Interviewer: How does an antibody grip a surface crowded with carboxylates, which are costly to strip of water, while also covering the nonpolar side chains among them? That is the problem at this site on a bacterial HicB family protein.

The target sequence: MLEYKGYVGTVEPDEGAFIGRVVGLRDVITFEGETYREVEQAFRDSIDDYLAFCAERGEQPDRTFKGRIPLRLTPEVHRRAAARAEAEGLSLNQWIAKRIEAAVARP

The starting antibody Fv: VH: EVQLVESGGGLVQPGGSLRLSCAASGFTISSVWMHWVRQAPGKGLEWVAKIKSSVRKIYYADSVKGRFTISADTSKNTAYLQMNSLRAEDTAVYYCSRTRAFLPSSFLFYWGQGTLVTVSS VL: DIQMTQSPSSLSASVGDRVTITCRASQDIGNNLAWYQQKPGKAPKLLIYSADKLSSGVPSRFSGSRSGTDFTLTISSLQPEDFATYYCQQNSLRSPATFGQGTKVEIK

Computed backbone of the complex, before any changes:
Amino acid sequence: MLEYKGYVGTVEPDEGAFIGRVVGLRDVITFEGETYREVEQAFRDSIDDYLAFCAERGEQPDRTFKGRIPLRLTPEVHRRAAARAEAEGLSLNQWIAKRIEAAVARP
Amino acid sequence: EVQLVESGGGLVQPGGSLRLSCAASGFTISSVWMHWVRQAPGKGLEWVAKIKSSVRKIYYADSVKGRFTISADTSKNTAYLQMNSLRAEDTAVYYCSRTRAFLPSSFLFYWGQGTLVTVSS
Amino acid sequence: DIQMTQSPSSLSASVGDRVTITCRASQDIGNNLAWYQQKPGKAPKLLIYSADKLSSGVPSRFSGSRSGTDFTLTISSLQPEDFATYYCQQNSLRSPATFGQGTKVEIK
Repeated sequence: MLEYKGYVGTVEPDEGAFIGRVVGLRDVITFEGETYREVEQAFRDSIDDYLAFCAERGEQPDRTFKGRIPLRLTPEVHRRAAARAEAEGLSLNQWIAKRIEAAVARP
Repeated sequence: EVQLVESGGGLVQPGGSLRLSCAASGFTISSVWMHWVRQAPGKGLEWVAKIKSSVRKIYYADSVKGRFTISADTSKNTAYLQMNSLRAEDTAVYYCSRTRAFLPSSFLFYWGQGTLVTVSS
Repeated sequence: DIQMTQSPSSLSASVGDRVTITCRASQDIGNNLAWYQQKPGKAPKLLIYSADKLSSGVPSRFSGSRSGTDFTLTISSLQPEDFATYYCQQNSLRSPATFGQGTKVEIK
């Protein structure tokens, strides 16, 4: 997983090289390289070129991960989460966000 | 801002050689596909060759394979087309063009002015 | 290799007409198709990339669409500056690029 200027890229092997793409966008951003170090540089170059392209057009670049997700829980999990949020003085959304923050901070 | 300037065209006899240059400014050529496209007088566009230096990939049209060599010198930010064993049917305006690094397909966003190659006795 | 069949080879039209030009790919190329405009004595100019996206500064009367391996360039209301030759192009990363034969749009 690569990260640059708020964009996340994935890389996979392909015929003696590496091919990558930025995830979570409507716009397509790709990159490639023969070594992992080259593919890391290509990732940054593609992001920089995409941003320059958007600026040339006077358009806002597409962004990944806006912090909003649809979530479906079982009725029991929903009830238990709501009870826990209330006990901590938080909205259900705040409690869920706090738990996810704690989870992603762990190694 | 982005500029592509072709040079090296001229008159040459059949069997001769020429080297075309495409000097790029406003971007770094190593991370994009650089293309040569030609157009014979009064005819349509014919793709000739492409190169992406960062992955060392080169492709040629069948009509030029074995006679033409595309290359790039990233220190001079310049692409080249070495044309050997020239034939009358190679007479054309030769354009260089570049793509965007982020796109998976090589769409030709920028074109040079072209340089004329005439192959004639 | 991928063949691009462009039609018609020429057409005559009046200012204000709706014009359509088609390209057919010999195999699936996804959205890897571009349209170019060329005026006499000038280098080509990119109009449409990724089958349906307008390049910078291209008027909205131009549009592109795809249905399978059939691609269409449409000019909704032809203007005097649109009399030119139009080319489609496929350019898949792992194969030679290919242009269509071109379509000359002439004043009626």

Designer: Every structure and effect described here comes from computational prediction, not measurement. Residues are numbered sequentially along each chain, not by an antibody scheme.

Interviewer: In CDR-H3, heavy-chain Pro104 rests against the target's Val28 and Thr30. Is Pro104→Phe harmful or helpful to the complex?

Designer: Harmful, by prediction. The phenylalanine lies against target Ile19 and Thr30, and its backbone hydrogen-bonds to Thr30. But the Val28 contact goes, as does the hydrogen bond from heavy-chain Tyr110 to target Glu56. Fitting the ring may shift the loop.

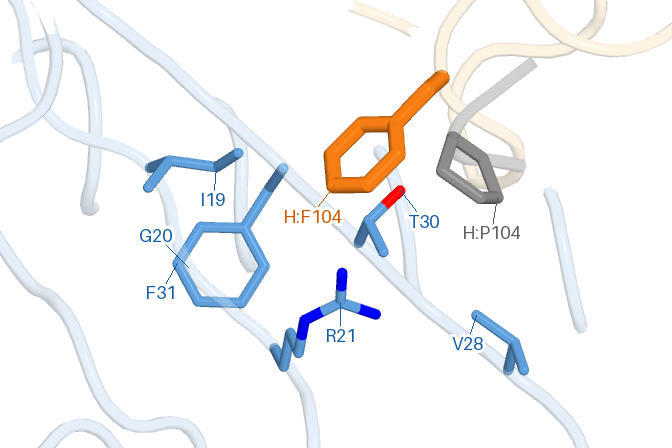
Heavy-chain Pro104→Phe, with the old side chain gray, the new one orange, and target residues including Ile19, Val28 and Thr30 blue. In every panel, a dashed line is a polar contact in that particular model; the text goes by what most predictions agree on, which may be fewer bonds.

Interviewer: Heavy-chain Leu103 grazes target Val28 and Thr30, and light-chain Ser56, in CDR-L2, grazes target Arg57. What is your verdict on Leu103→Ala/Ser56→Asn: a help, a hindrance, or neither?

Designer: A large predicted hindrance. The mutant has no reliable placement on the target, so I cannot describe its contacts. Leucine's bulk may support CDR-H3, but either substitution could be responsible.

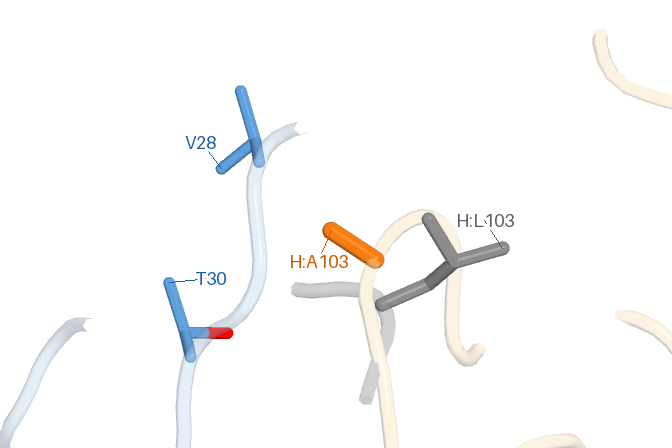
Heavy-chain Leu103→Ala beside target Val28 and Thr30.

Interviewer: Light-chain Tyr49, a framework residue, lies against target Phe53. Would the Tyr49→Lys mutant bind less well than the running best?

Designer: Yes, far less well in the prediction, with no dependable bound arrangement. A flexible, charged side chain is probably a poor replacement for a flat ring against Phe53.

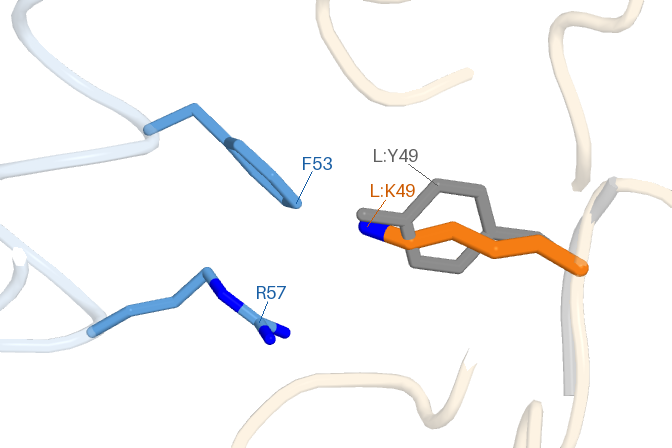
Light-chain Tyr49→Lys, laid onto the earlier design's pose, with target Phe53 and Arg57.

Interviewer: Heavy-chain Phe109, in CDR-H3, also meets target Phe53. Does Phe109→Tyr harm or help?

Designer: It is predicted to harm. The tyrosine only brushes Phe53. Its added hydroxyl needs room and a polar partner, which may draw the ring away from a snug fit.

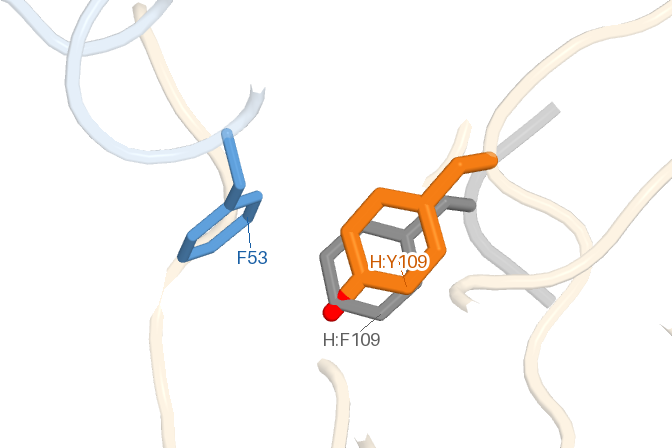
Heavy-chain Phe109→Tyr next to target Phe53.

Interviewer: Heavy-chain Arg100, in the same loop, forms salt bridges with target Asp49 and Glu56, hydrogen-bonds to the Asp49 backbone, and lies along Asp49 and Phe53. Is Arg100→Ser a help, a hindrance, or neither?

Designer: A severe hindrance, as modelled, and no trustworthy complex emerges. Serine is short and neutral, so it presumably can neither pair with the acids nor cover the ring.

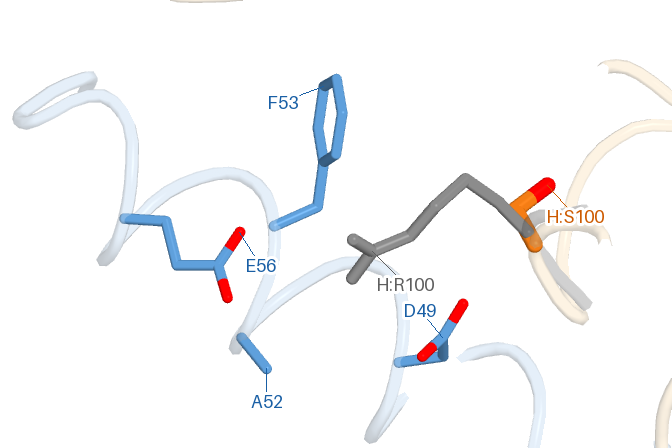
Heavy-chain Arg100→Ser with target Asp49, Ala52, Phe53 and Glu56.

Interviewer: Heavy-chain Ser31, in CDR-H1, sits against target Asp45, while heavy-chain Ser54, in CDR-H2, just reaches target Glu38. Would Ser31→Leu/Ser54→Gly bind less well than the running best?

Designer: Yes, weaker binding is expected. Leu31 only skims Asp45, and Gly54 skims target Glu34. Heavy-chain Trp33 gains a hydrogen bond to target Glu32, but CDR-H3 loses the Arg98 salt bridge to target Asp49, the Arg100 bond to that residue's backbone, and a Phe102 backbone bond to target Thr30. That suggests a shift across the interface, which I cannot assign to either substitution.

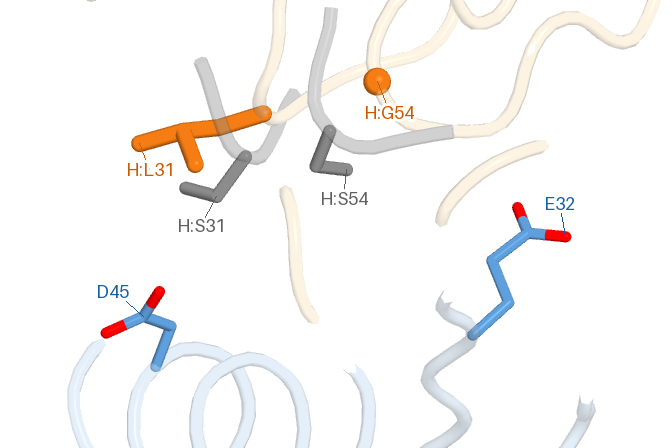
Heavy-chain Ser31→Leu/Ser54→Gly with target Glu32 and Asp45.

Interviewer: Heavy-chain Pro104, against target Val28 and Thr30, now changes along with light-chain Leu93, a CDR-L3 residue with no consistent target contact. Is Pro104→Arg/Leu93→Asp harmful or helpful?

Designer: Helpful, by prediction, and this mutant replaces the starting design as the running best. The Arg104 backbone hydrogen-bonds to Thr30, and heavy-chain Ser54 gains a backbone-to-backbone bond with target Glu34. Replacing proline frees a backbone NH, but phenylalanine also bonds to Thr30 and fares worse. Asp93 even sits near target Glu32, a like charge. Arginine may suit the acidic surface, but the contacts neither explain the gain nor separate the substitutions.

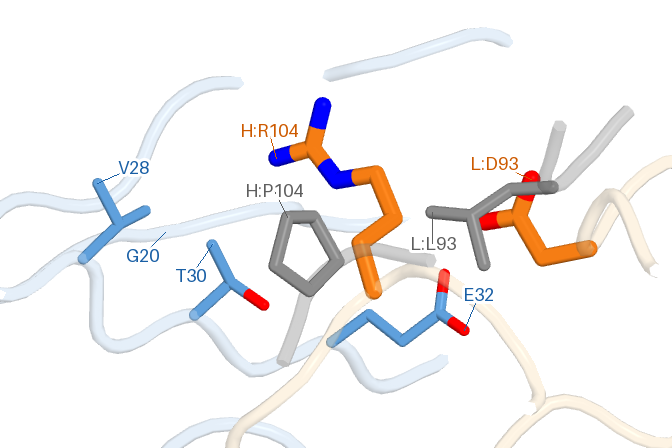
Heavy-chain Pro104→Arg and light-chain Leu93→Asp with target Val28, Thr30 and Glu32.

Interviewer: With that pair carried forward, light-chain Tyr49 still meets target Phe53. Your verdict on Tyr49→Ser?

Designer: A major predicted hindrance, leaving the antibody's placement uncertain. Since a small neutral residue fails as lysine does, loss of the ring is the likely common cause.

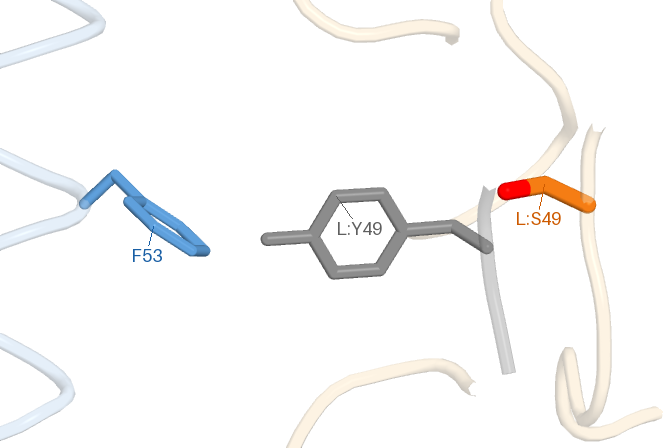
Light-chain Tyr49→Ser beside target Phe53.

Interviewer: Heavy-chain Arg56, in CDR-H2, leans on target Glu34 and forms salt bridges with it and Glu38. Would Arg56→Thr bind less well than the running best?

Designer: No, it is expected to bind about as well, and arginine stays. Threonine hydrogen-bonds to Glu34. That may be compensation enough, since salt bridges open to water often contribute little.

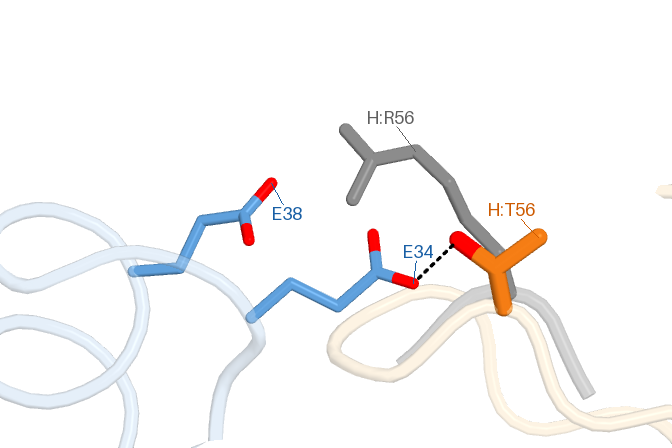
Heavy-chain Arg56→Thr with target Glu34 and Glu38.

Interviewer: Heavy-chain Arg100 still spans target Asp49, Phe53 and Glu56. Is Arg100→Lys harmful or helpful?

Designer: Harmful, as computed. Lysine keeps the Phe53 contact but loses the salt bridges and the backbone hydrogen bond, although heavy-chain Ser31 gains contact with target Ala42. Charge alone seems insufficient: arginine's broad guanidinium group can engage several partners at once.

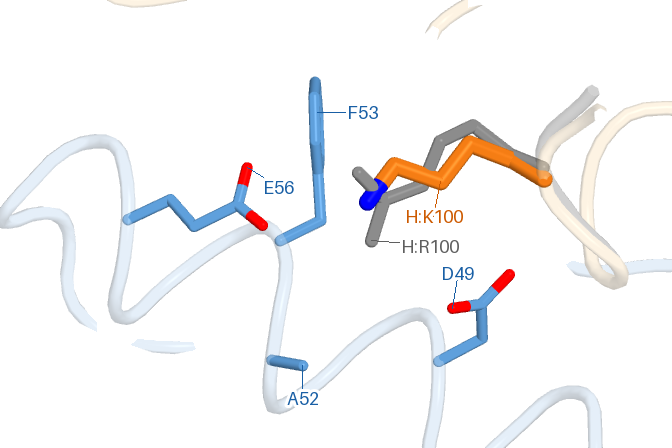
Heavy-chain Arg100→Lys among target Asp49, Phe53 and Glu56.

Interviewer: That same arginine changes together with light-chain Ser56, which lightly touches target Phe53, Glu56 and Arg57. Is Arg100→Tyr/Ser56→Leu a help, a hindrance, or neither?

Designer: A large hindrance in the prediction. Tyr100 lies on target Asp49 and Phe53 and hydrogen-bonds to Glu56. Leu56 settles against target Glu56 and Arg57, and heavy-chain Ala101 against target Ser46. The added packing probably cannot repay the lost salt bridges, in line with the other Arg100 mutants, though the leucine may share the blame.

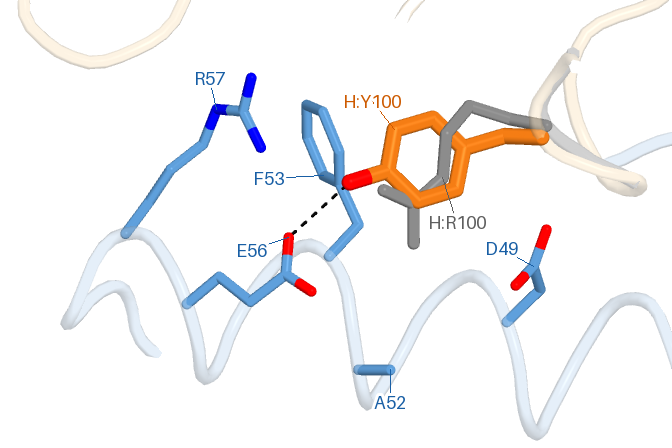
Heavy-chain Arg100→Tyr with target Asp49, Phe53, Glu56 and Arg57.

Interviewer: Heavy-chain Ala101, in CDR-H3, nestles against target Asp49, and its backbone hydrogen-bonds to target Ser46 and Asp49. Would Ala101→Asn bind less well than the running best?

Designer: Yes, far less well, by prediction. Asparagine keeps those interactions and adds packing against target Asp45 and Ser46, so the contacts do not explain the drop. Perhaps a larger polar group is crowded against the helix or poorly hydrated there.

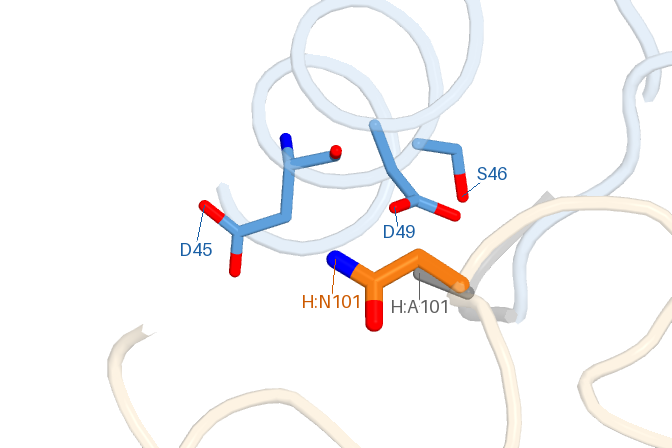
Heavy-chain Ala101→Asn with target Asp45, Ser46 and Asp49.

Interviewer: Heavy-chain Ser30, in CDR-H1, makes only glancing contact with target Asp45. Does Ser30→Arg harm or help the complex?

Designer: It is predicted to help, and it joins the running best. Arginine lies along target Gln41 and forms a salt bridge with Asp45. Its length probably brings a positive charge to an acid that serine hardly reaches.

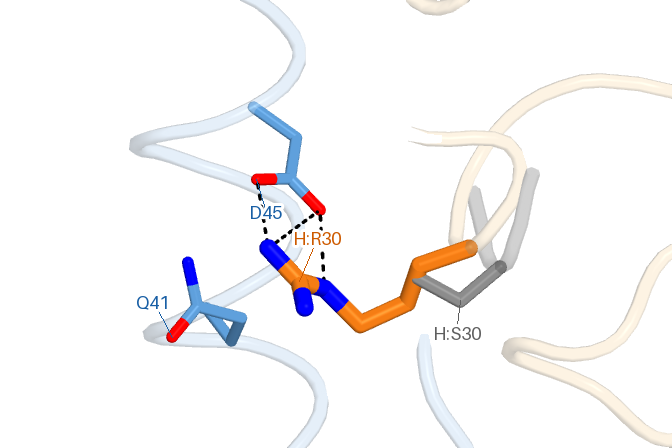
Heavy-chain Ser30→Arg with target Gln41 and Asp45.

Interviewer: Heavy-chain Leu103 now just brushes target Thr30. What is your verdict on Leu103→Met?

Designer: A help, as modelled, so it is carried forward too. Methionine rests against target Phe53. Its unbranched, flexible chain probably reaches a ring that leucine misses, and sulfur interacts well with aromatic groups.

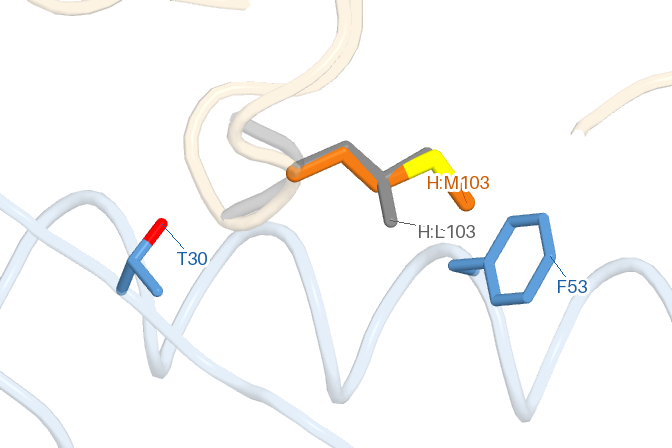
Heavy-chain Leu103→Met with target Thr30 and Phe53.

Interviewer: Heavy-chain Ser54 now skims target Glu32, Gly33, Glu34 and Glu38. Would Ser54→Asn bind less well than the running best?

Designer: No, predicted binding is about the same, and serine stays. Asparagine hydrogen-bonds to the Glu32 backbone, and its own backbone bonds to that of Glu34. These bonds may merely replace ones to water.

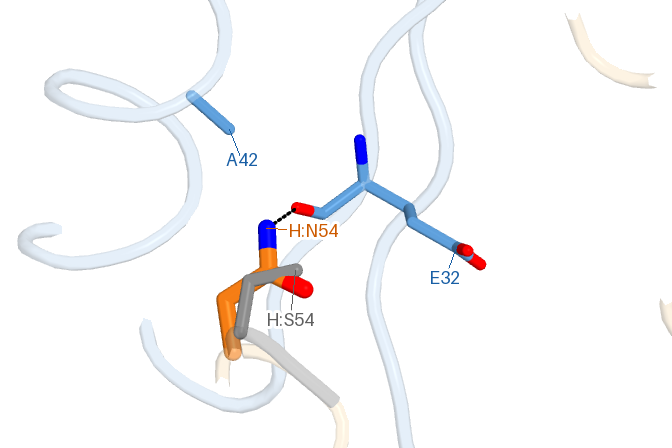
Heavy-chain Ser54→Asn with target Glu32 and Ala42.

Interviewer: Which design is best overall?

Designer: The one with heavy-chain Ser30→Arg/Leu103→Met/Pro104→Arg and light-chain Leu93→Asp. It is predicted to bind far better than the start, with a well-defined interface.

Its sequence: VH: EVQLVESGGGLVQPGGSLRLSCAASGFTIRSVWMHWVRQAPGKGLEWVAKIKSSVRKIYYADSVKGRFTISADTSKNTAYLQMNSLRAEDTAVYYCSRTRAFMRSSFLFYWGQGTLVTVSS VL: DIQMTQSPSSLSASVGDRVTITCRASQDIGNNLAWYQQKPGKAPKLLIYSADKLSSGVPSRFSGSRSGTDFTLTISSLQPEDFATYYCQQNSDRSPATFGQGTKVEIK

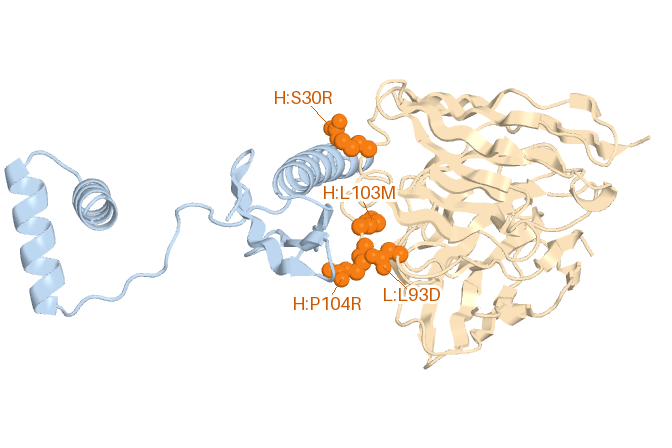
The whole final complex, with the target pale blue, the antibody pale orange, and side chains that differ from the start as orange spheres.

Interviewer: What does this target want from a binder?

Designer: The predictions favor a nonpolar enclosure around target Phe53, with tyrosine at light-chain 49, phenylalanine at heavy-chain 109 and methionine at heavy-chain 103. Heavy-chain Phe102 also looks central, touching target Ile29, Tyr50 and Phe53 and pairing with the Thr30 backbone, although no mutant tests it.

They also favor arginines that reach the helical acids: heavy-chain Arg100 for target Asp49 and Glu56, and heavy-chain Arg30 for target Asp45. Alanine is much preferred to asparagine at heavy-chain 101, which suggests keeping it small. Heavy-chain Arg104 and light-chain Asp93 are supported only as a pair, while heavy-chain 54 and 56 tolerate the polar replacements asparagine and threonine, respectively.

The predictions argue against removing the rings around Phe53 or making them more polar, treating lysine as equivalent to Arg100, and assuming that extra contacts alone improve a design.